# Nanobody design against a HutD family protein

## The target and its site

The target is a HutD family protein from Pseudomonadota. Its site combines loops and strands, with aromatic and basic side chains. The binder is a 121-residue nanobody (VHH) that meets it mainly through CDR2 and CDR3. Numbering is sequential along each chain, with no antibody scheme applied.

Target sequence: MKLLLPEMMRRMPWKNGGGVTTEIAIAPPDATLDAFDWRISTARVEAAGPFSRFAGIDRSLAVIAGGCLTLHRADGETVALAPGGAPVRFAGDMAIHATLDAPLSDFNVMTRHGAWAHQADTLAMAAGERRALPPARPGKQWMVYCVRGGLSVGVPGARAMPVPQGAALWLDAPGGGETLIAQADAAGYLVGLWPVA

Starting binder: QVQLQESGGGLVQPGGSLRLSCAASGRISSTNDMSWFRQAPGKEREFVAVAFWAEGVIFYADSVQGRFTVSRDDAKNTVYLQMNSLKPEDTAVYYCAILEMGFGGLEPDYWGQGTQVTVSS

Backbone model:
Amino acid sequence: MKLLLPEMMRRMPWKNGGGVTTEIAIAPPDATLDAFDWRISTARVEAAGPFSRFAGIDRSLAVIAGGCLTLHRADGETVALAPGGAPVRFAGDMAIHATLDAPLSDFNVMTRHGAWAHQADTLAMAAGERRALPPARPGKQWMVYCVRGGLSVGVPGARAMPVPQGAALWLDAPGGGETLIAQADAAGYLVGLWPVA
Amino acid sequence: QVQLQESGGGLVQPGGSLRLSCAASGRISSTNDMSWFRQAPGKEREFVAVAFWAEGVIFYADSVQGRFTVSRDDAKNTVYLQMNSLKPEDTAVYYCAILEMGFGGLEPDYWGQGTQVTVSS
């Protein structure tokens, strides 16, 4: 298990001044944005504008705090995302113009299509609630991201690893029997990551 | 690498029109989305328009919808912003930008130097 604290995360202010991206994790380590296998990030978004395109990437997006985000797709579809809602999945090269009713923060999961896959699910847990992580398949990894409150991950016979607000826990080799525990009323995301053959 | 140069700014009275040009060195392809942004004094840059050329779709900011029109001339490798019914609040430096691989979110990768538009009586 690897605990990723907010102070260890790379922050990247946008050149247009409209936001800041915080990189929670990237694989392989130090990969460029044109060569990563997978990437998990948050962004503070202050203004409307187009999305960057990521060819060959499967993307999931959720709003985690602040206003509502509207995705205006070039195919004419409009998708609304409210804070705490389920992630929306789309191809990374989709032509999207985004609008917002107030500044917001979002959560992004990206995997290279054909090499990696992901699932991203919301977590909303009451204080003391416990939830077993699904059995690990060979090569499957988990990322637990805490948006609000506090989480921890326990394994049989070991101390639980705390995941404070703004932190993530990367289970790069889950052994089975992992349990998610809410230390307070908590919200966050559970991300599964796995290679595809 | 792509370099962008805006031109066509100037002083105009309220209700007037201007046409801005954005000349690109290098290739503007169907995968390079073109955007216009503006920055008024003391404010952050704000979105004006985006053209998704491969999809044939253009989005405008609500504040300019119906007054501004984006077009291009592929032979000249140039994008235009036709600005009609100009208002004092349209006073800003106008920038063109190209989206390419960048840090996630809403960040264009290449910016021009900007051209000043002043709408004043």
């Amino acid at each position: 298990m690897k605990l990723l604290l907010p102070e260890m995360m790379r922050r990247m202010p946008w050149k247009n001044g409209g936001g800041v991206t915080t990189e929670i994790a990237i694989a392989p380590p130090d990969a460029t944005l044109d060569a990563f296998d997978w990437r998990i990030s948050t962004a503070r978004v202050e203004a409307a504008g187009p999305f960057s395109r990521f060819a060959g990437i499967d993307r999931s997006l959720a709003v985690i705090a602040g206003g509502c985000l509207t995705l205006h797709r070039a195919d004419g579809e409009t998708v609304a995302l409210a804070p705490g809602g389920a992630p929306v999945r789309f191809a990374g090269d989709m032509a999207i113009h985004a609008t917002l009713d107030a500044p917001l923060s979002d959560f992004n999961v990206m995997t290279r299509h054909g090499a990696w896959a992901h699932q991203a699910d919301t977590l909303a847990m009451a204080a003391g609630e416990r939830r077993a992580l699904p059995p690990a398949r060979p090569g499957k990894q988990w990322m637990v991201y805490c948006v609000r409150g506090g989480l921890s991950v326990g394994v049989p016979g070991a101390r639980a690893m705390p995941v404070p607000q703004g932190a993530a826990l990367w289970l790069d080799a889950p052994g089975g029997g992992e349990t998610l525990i809410a230390q307070a009323d908590a919200a966050g995301y559970l991300v599964g990551l796995w290679p595809v053959a | 690498q792509v370099q962008l140069q805006e031109s066509g700014g100037g002083l105009v009275q309220p209700g007037g029109s201007l046409r801005l040009s954005c000349a690109a060195s290098g290739r503007i392809s169907s995968t390079n989305d073109m955007s216009w942004f503006r920055q008024a004094p003391g404010k952050e840059r704000e979105f004006v328009a985006v053209a998704f050329w491969a999809e044939g779709v253009i989005f405008y900011a609500d504040s300019v919808q119906g007054r501004f029109t984006v077009s291009r001339d592929d032979a000249k490798n140039t994008v235009y912003l036709q600005m009609n019914s100009l208002k004092p609040e349209d006073t800003a430096v106008y920038y063109c930008a190209i989206l390419e691989m960048g840090f996630g979110g809403l960040e264009p990768d290449y910016w021009g130097q900007g051209t000043q538009v002043t709408v004043s009586s």

All structures, and all verdicts on whether binding rises, falls or holds, are computed rather than measured. Each trial mutates the working design, the best binder so far.

Initially, the binder's D33 and E55 form salt bridges with target R53. Its F47, V50, F52 and F59 cover a patch around target P50 and H97, while CDR3 reaches target W14 and L33.

## CDR3 and the target's W14 region

Trial 1 combines W53F in CDR2 with F103D, G105R and E107Q in CDR3, and the predicted association is favored over the starting design. D103 trades hydrophobic packing on target M12 and L33 for a salt bridge to R39 and a hydrogen bond to T21. R105 adds packing on target W14, hydrogen bonds to S41 and a salt bridge to target D106, though it lies near the like-charged R39. Q107 keeps a hydrogen bond to the target's K15 backbone, and neither residue at binder position 53 makes steady contact. The new charge pairs plausibly help, and all four mutations are carried forward.

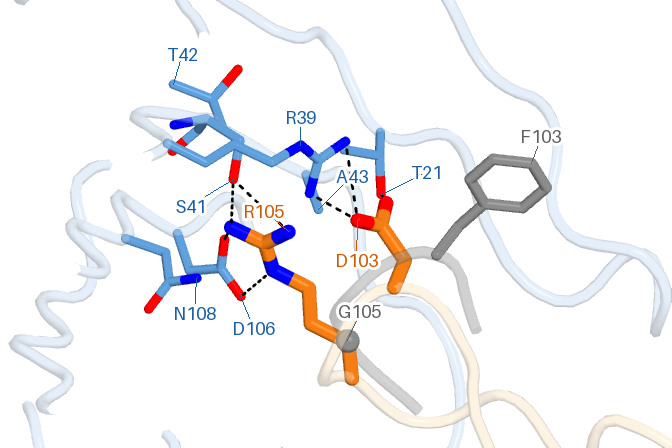
G105R and F103D near target T21, R39, S41 and D106, with old side chains gray, new ones orange and target residues blue. The close-ups each come from a single predicted structure, whose polar contacts are dashed; the text counts only contacts that most of the models share.

In trial 2, with E55D, M101T, G104I and Q107W, the computed binding verdict is strongly unfavorable. No reliable pose emerges. The replaced residues had engaged target R53, L33, R59 and W14, respectively, but the damage cannot be traced to any one.

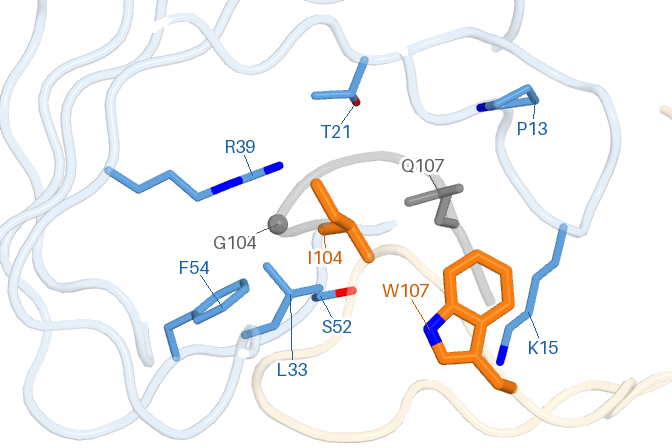
Q107W and G104I laid onto the earlier pose, near target K15, L33 and S52.

With M101I and D109Y in trial 3, the complex is expected to be much less stable. I101 still packs on target L33 and F54 but loses D34, Y109 finds no steady partner, and binder R105 stops packing on target D106. These modest changes do not explain so large a drop.

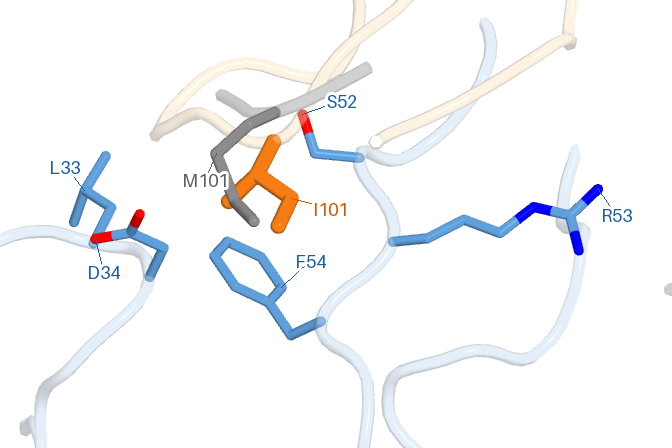
M101I beside target L33, D34 and F54.

Carrying R105L and L106Y in trial 4, the binder is predicted to bind like the working design. L105 gives up the salt bridge to target D106 but packs on target F54 and N108. Y106 stays against target W14, V45 and F51, and its hydrogen bond to target D106 may compensate. The working design is unchanged.

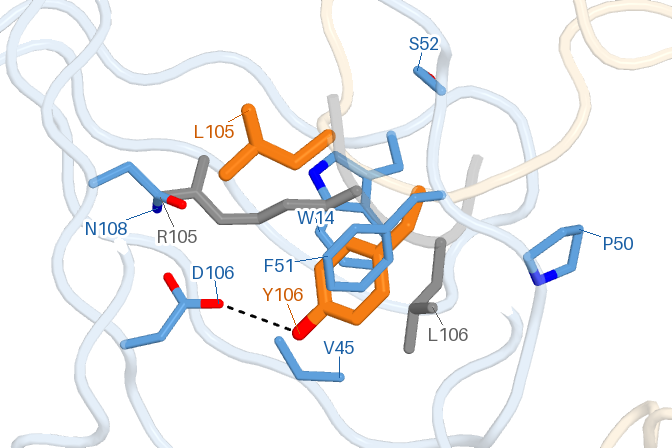
R105L and L106Y among target W14, V45, F51 and D106.

## The CDR2 aromatics and the CDR3 loop

For the trial 5 binder, with F59S and Q107K, the modelled association is heavily disfavored relative to the working design. F59 had packed on target H72, A74 and H97, whereas serine only grazes H97. K107 loses glutamine's packing on target W14 and its hydrogen bond to the K15 backbone. Both losses probably contribute.

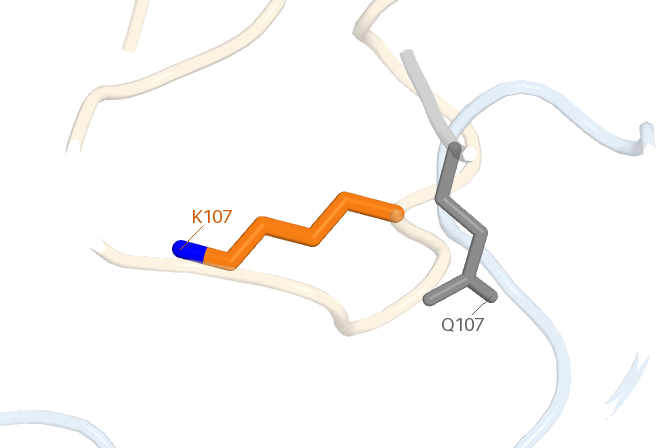
Q107K, with the old binder laid onto the new pose and no target residue close enough to draw.

Trial 6 brings F52Y, R105L, L106Y and Q107E, and the predicted verdict is sharply unfavorable. Y52 adds a hydrogen bond to the target's I96 backbone, L105 takes over the W14, V45 and F51 surface, and Y106 moves toward N16. E107 loses target W14, and binder D103 loses its hydrogen bond to target T21. Since R105L with L106Y is neutral in trial 4, suspicion falls on the other two mutations or the combination.

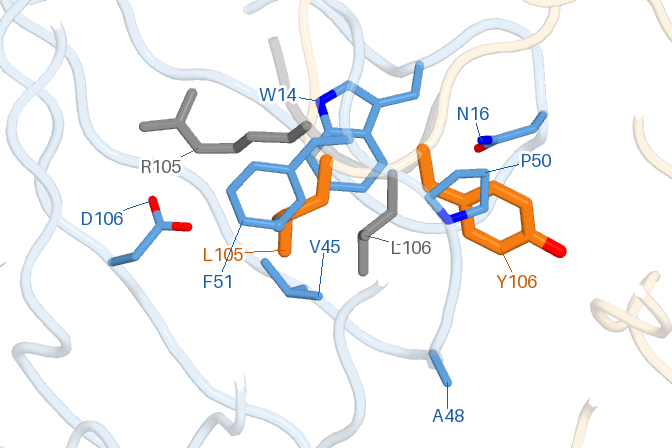
R105L and L106Y near target W14, N16, V45 and F51.

Once the binder acquires D103E and P108R in trial 7, the complex is predicted to be more stable. E103 keeps the salt bridge to target R39 and packs on W14, T21 and L33, so its extra methylene may let it combine charge pairing with burial. R108 only brushes target K15 and N16. The pose also shifts, bringing binder F52 onto target H97 and binder F59 onto target R73. Both mutations join the working design.

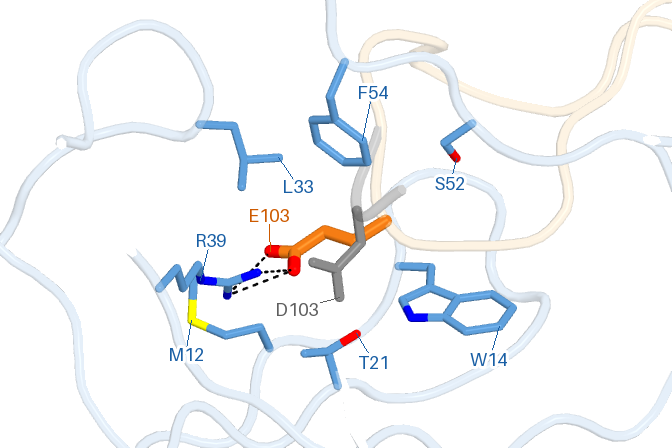
D103E among target W14, T21, L33 and R39.

With F52Y and D109A in trial 8, the binder is expected to bind far worse than the working design. In a shifted pose, Y52 again hydrogen-bonds to the target's I96 backbone but loses packing on P50, I96 and H97. A109 drops aspartate's hydrogen bond to target N16. Both F52Y variants fare badly, suggesting that the hydroxyl's bond is a poor trade on this patch.

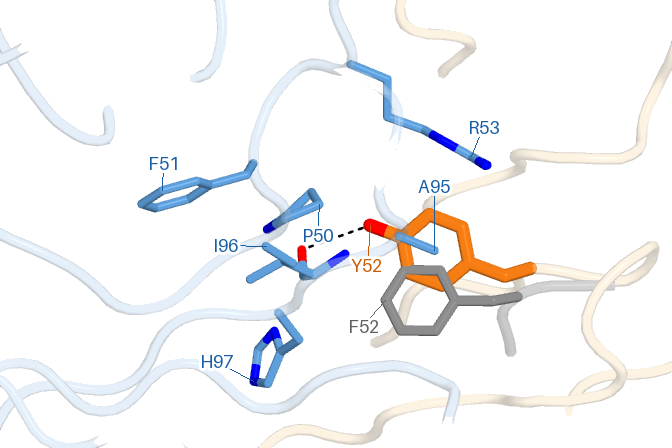
F52Y beside target P50, A95, I96 and H97.

For F52V, L99W, G104M and R105N in trial 9, the computed association is strongly disfavored. The model settles on no dependable pose. The mutations remove a ring from the target's P50 patch, add bulk to CDR3 and delete R105's salt bridge, now with target D34. Any of these could be responsible.

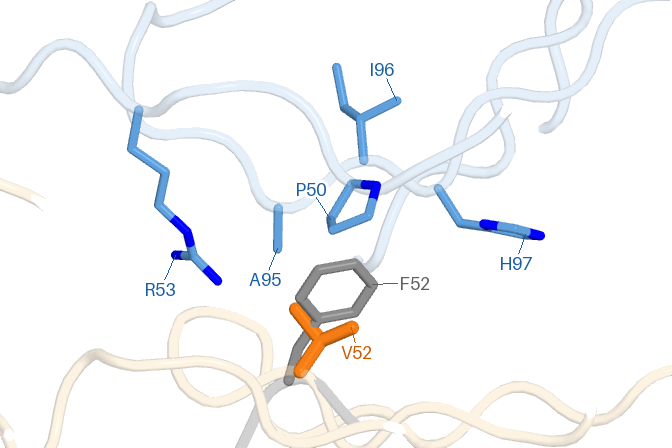
F52V laid onto the earlier pose, near target P50, A95, I96 and H97.

## Polar contacts at the target's R39, S52 and N16

Trial 10 pairs L99V with E103V, and the predicted verdict is unfavorable. V99 still packs on target P50. V103 keeps target L33 and hydrogen-bonds to R39 through the backbone, but it cannot form the salt bridge. That loss is a likely cause, although the pose moves too.

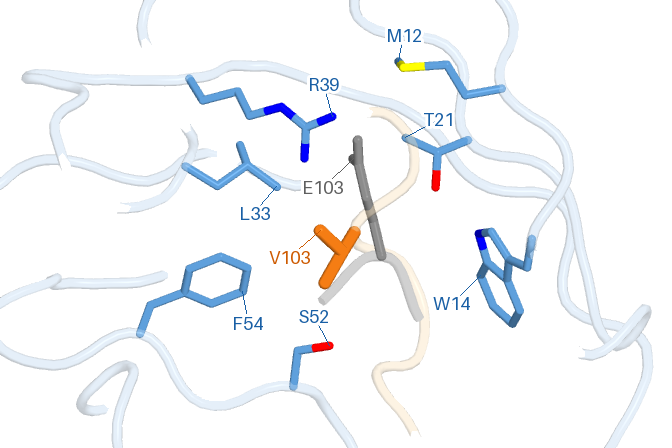
E103V near target W14, L33 and R39.

Given F59Q, E100F, M101F and E103V in trial 11, the modelled complex is far less stable. Q59 hydrogen-bonds to target H97 and the R73 backbone but gives up packing on H72 and A74. In the altered pose, F100 loses hydrogen bonds to target N16 and S52, F101 leaves the V45 and F51 surface, and V103 loses R39. CDR3 appears largely disengaged despite its added hydrophobicity.

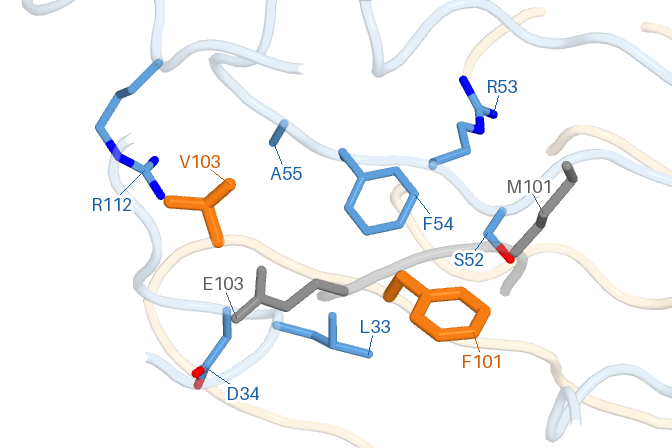
M101F and E103V near target L33, D34, R53 and A55, with the old binder laid onto the new pose.

Carrying V57L and D109N in trial 12, the binder is predicted to bind much worse. L57 keeps target A74, but binder E55 and F59 both lose it, perhaps crowded out by the larger leucine. N109 still touches target N16, without the hydrogen bond.

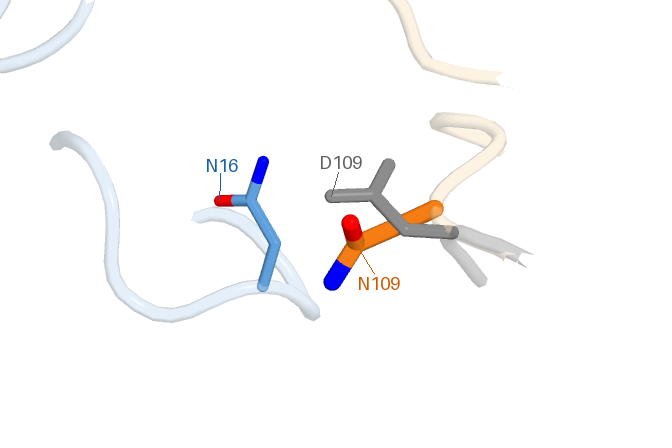
D109N beside target N16.

With F59Y, L99K, E100I and G102W in trial 13, the predicted association is heavily disfavored. The pose changes, and Y59 exchanges packing on target R73 and A74 for a hydrogen bond to the R73 backbone. K99 leaves target P50 to hydrogen-bond with S52, while I100 and W102 lose their own bonds to S52. The bulkier loop may fit this stretch poorly.

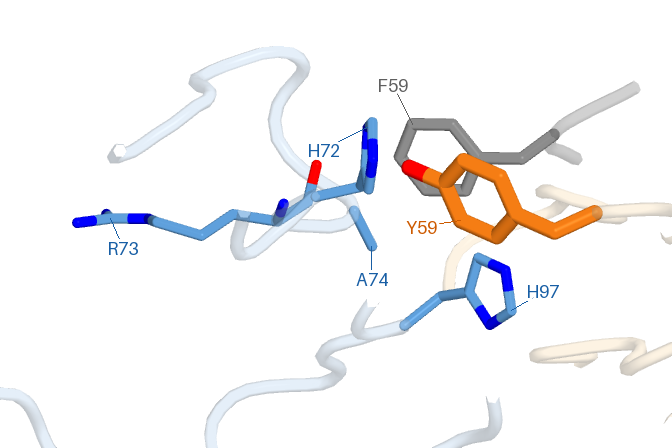
F59Y near target H72, R73, A74 and H97.

Trial 14 introduces E55D, R105G, R108P and D109G, and the computed verdict is strongly unfavorable. The shorter D55 keeps its salt bridge to target R53 but loses A74. As the pose shifts, G105 replaces the salt bridge to target D34 with a backbone hydrogen bond to S52, and neither P108 nor G109 holds a contact. Two new glycines might also leave CDR3 too flexible.

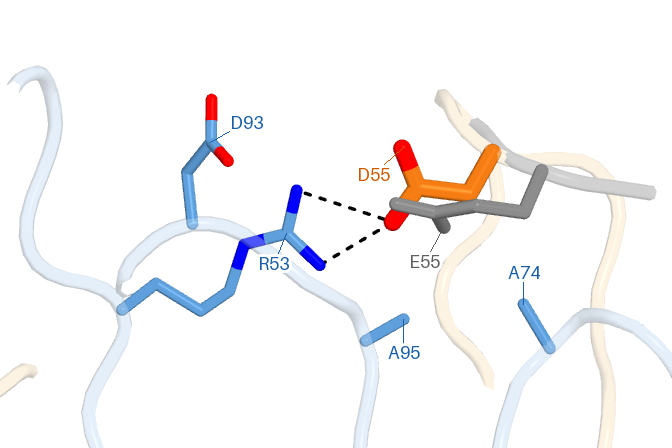
E55D near target R53, A74 and A95.

## CDR3 along the target's P50–R53 stretch

With M101S, G104S, R108P and D109A in trial 15, the complex is expected to be more stable. The pose rearranges: S101 packs on target S52 and hydrogen-bonds to the R53 backbone, while S104 packs on W14 and pairs backbones with S52. Binder R105 moves onto target W14, G49 and F51, partly replacing the methionine. P108 rests on target N16, and A109 makes no steady contact, so the aspartate's bond is dispensable here. The small serines may let the loop lie closer, but no mutation is isolated, and all four are kept.

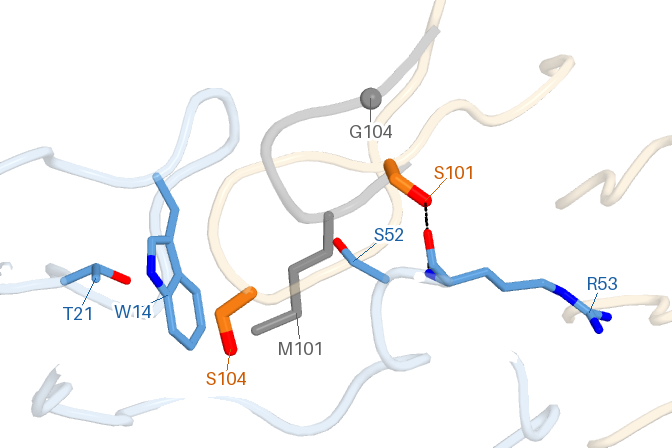
M101S and G104S near target W14, S52 and R53, with the old binder laid onto the new pose.

Carrying E103M and R105N in trial 16, the binder is predicted to bind worse. M103 loses the salt bridge to target R39. N105 leaves target W14, G49 and F51 for a hydrogen bond to target R59. The pose shifts and both new serines lose packing, suggesting that the replaced residues help seat the loop.

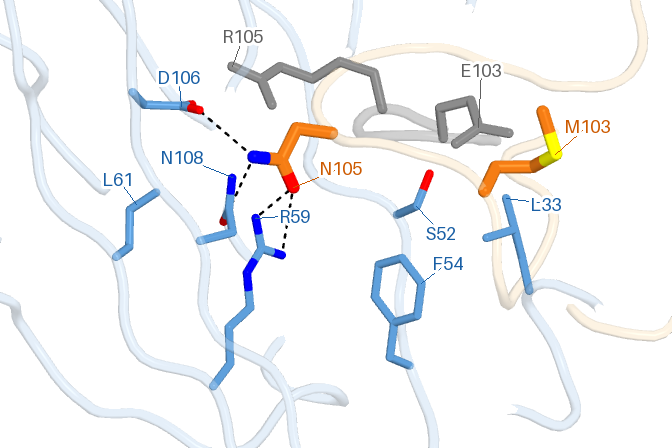
R105N and E103M near target L33, F54 and R59.

For R105V and L106Y in trial 17, the modelled association is strongly disfavored. V105 keeps target W14 and F51 but loses G49 and the backbone hydrogen bond to S52. Y106 leaves target F51 and S52 for N16 and A48. Binder S101 and G102 also lose contacts with target S52, so a weaker hold there may explain the drop.

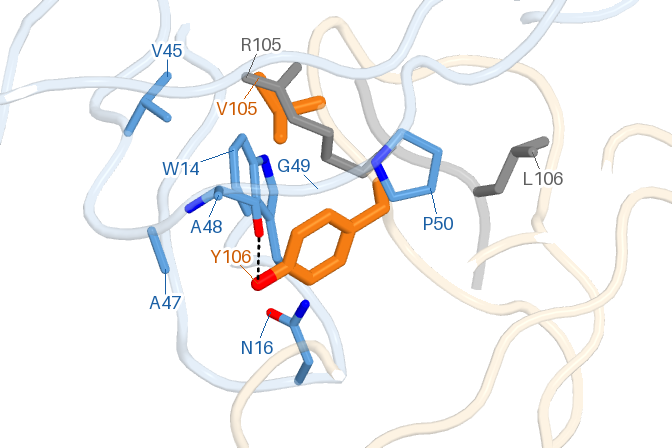
L106Y and R105V near target W14, N16, A48 and P50.

Trial 18 combines F52L, S101N, E103S and R105T, and the predicted verdict is very unfavorable. L52 loses target I96, and N101 bonds to target S52 instead of the R53 backbone. S103 touches only target T21, forfeiting the R39 salt bridge, while T105 loses W14 and G49. Several anchors seem to weaken together.

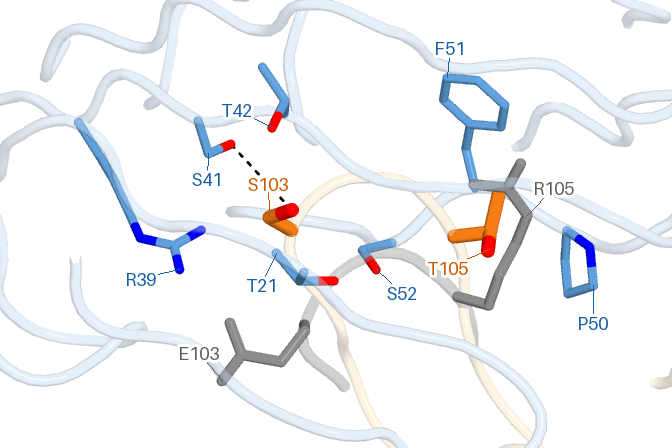
E103S and R105T near target T21, R39, F51 and S52.

## What the target wants

The best design comes from trial 15 and carries W53F, M101S, F103E, G104S, G105R, E107Q and D109A. It is predicted to bind far better than the start, with a confidently modelled interface.

Final binder: QVQLQESGGGLVQPGGSLRLSCAASGRISSTNDMSWFRQAPGKEREFVAVAFFAEGVIFYADSVQGRFTVSRDDAKNTVYLQMNSLKPEDTAVYYCAILESGESRLQPAYWGQGTQVTVSS

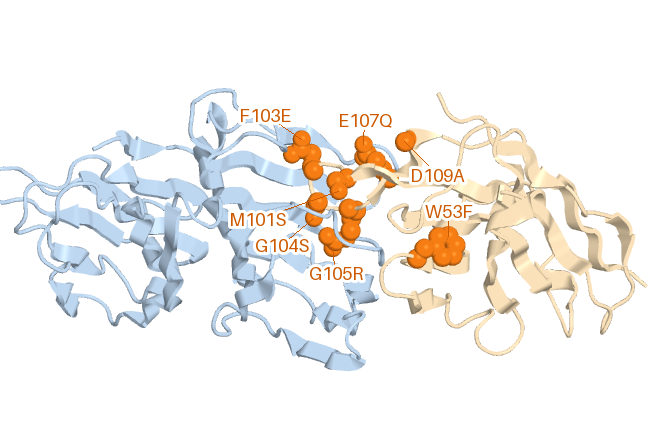
The final complex, with the target pale blue, the binder pale orange and side chains that differ from the start as orange spheres.

The predictions favor an acid at binder position 103 facing target R39, with glutamate ahead of aspartate, and retain binder D33 and E55 against target R53. They favor phenylalanine at binder position 52 for target P50, A95 and I96, and at 59 for target H72 and H97. In CDR3, small residues at 101, 102 and 104 follow target S52, while binder R105 and L106 cover the target's W14 and P50–F51 surface.

The predictions argue against removing the acid at 103, replacing either CDR2 phenylalanine (even with tyrosine), or putting bulky side chains at 100, 102 or 104. Every trial changes several residues and CDR3 repeatedly rearranges, so these preferences are inferences from combinations.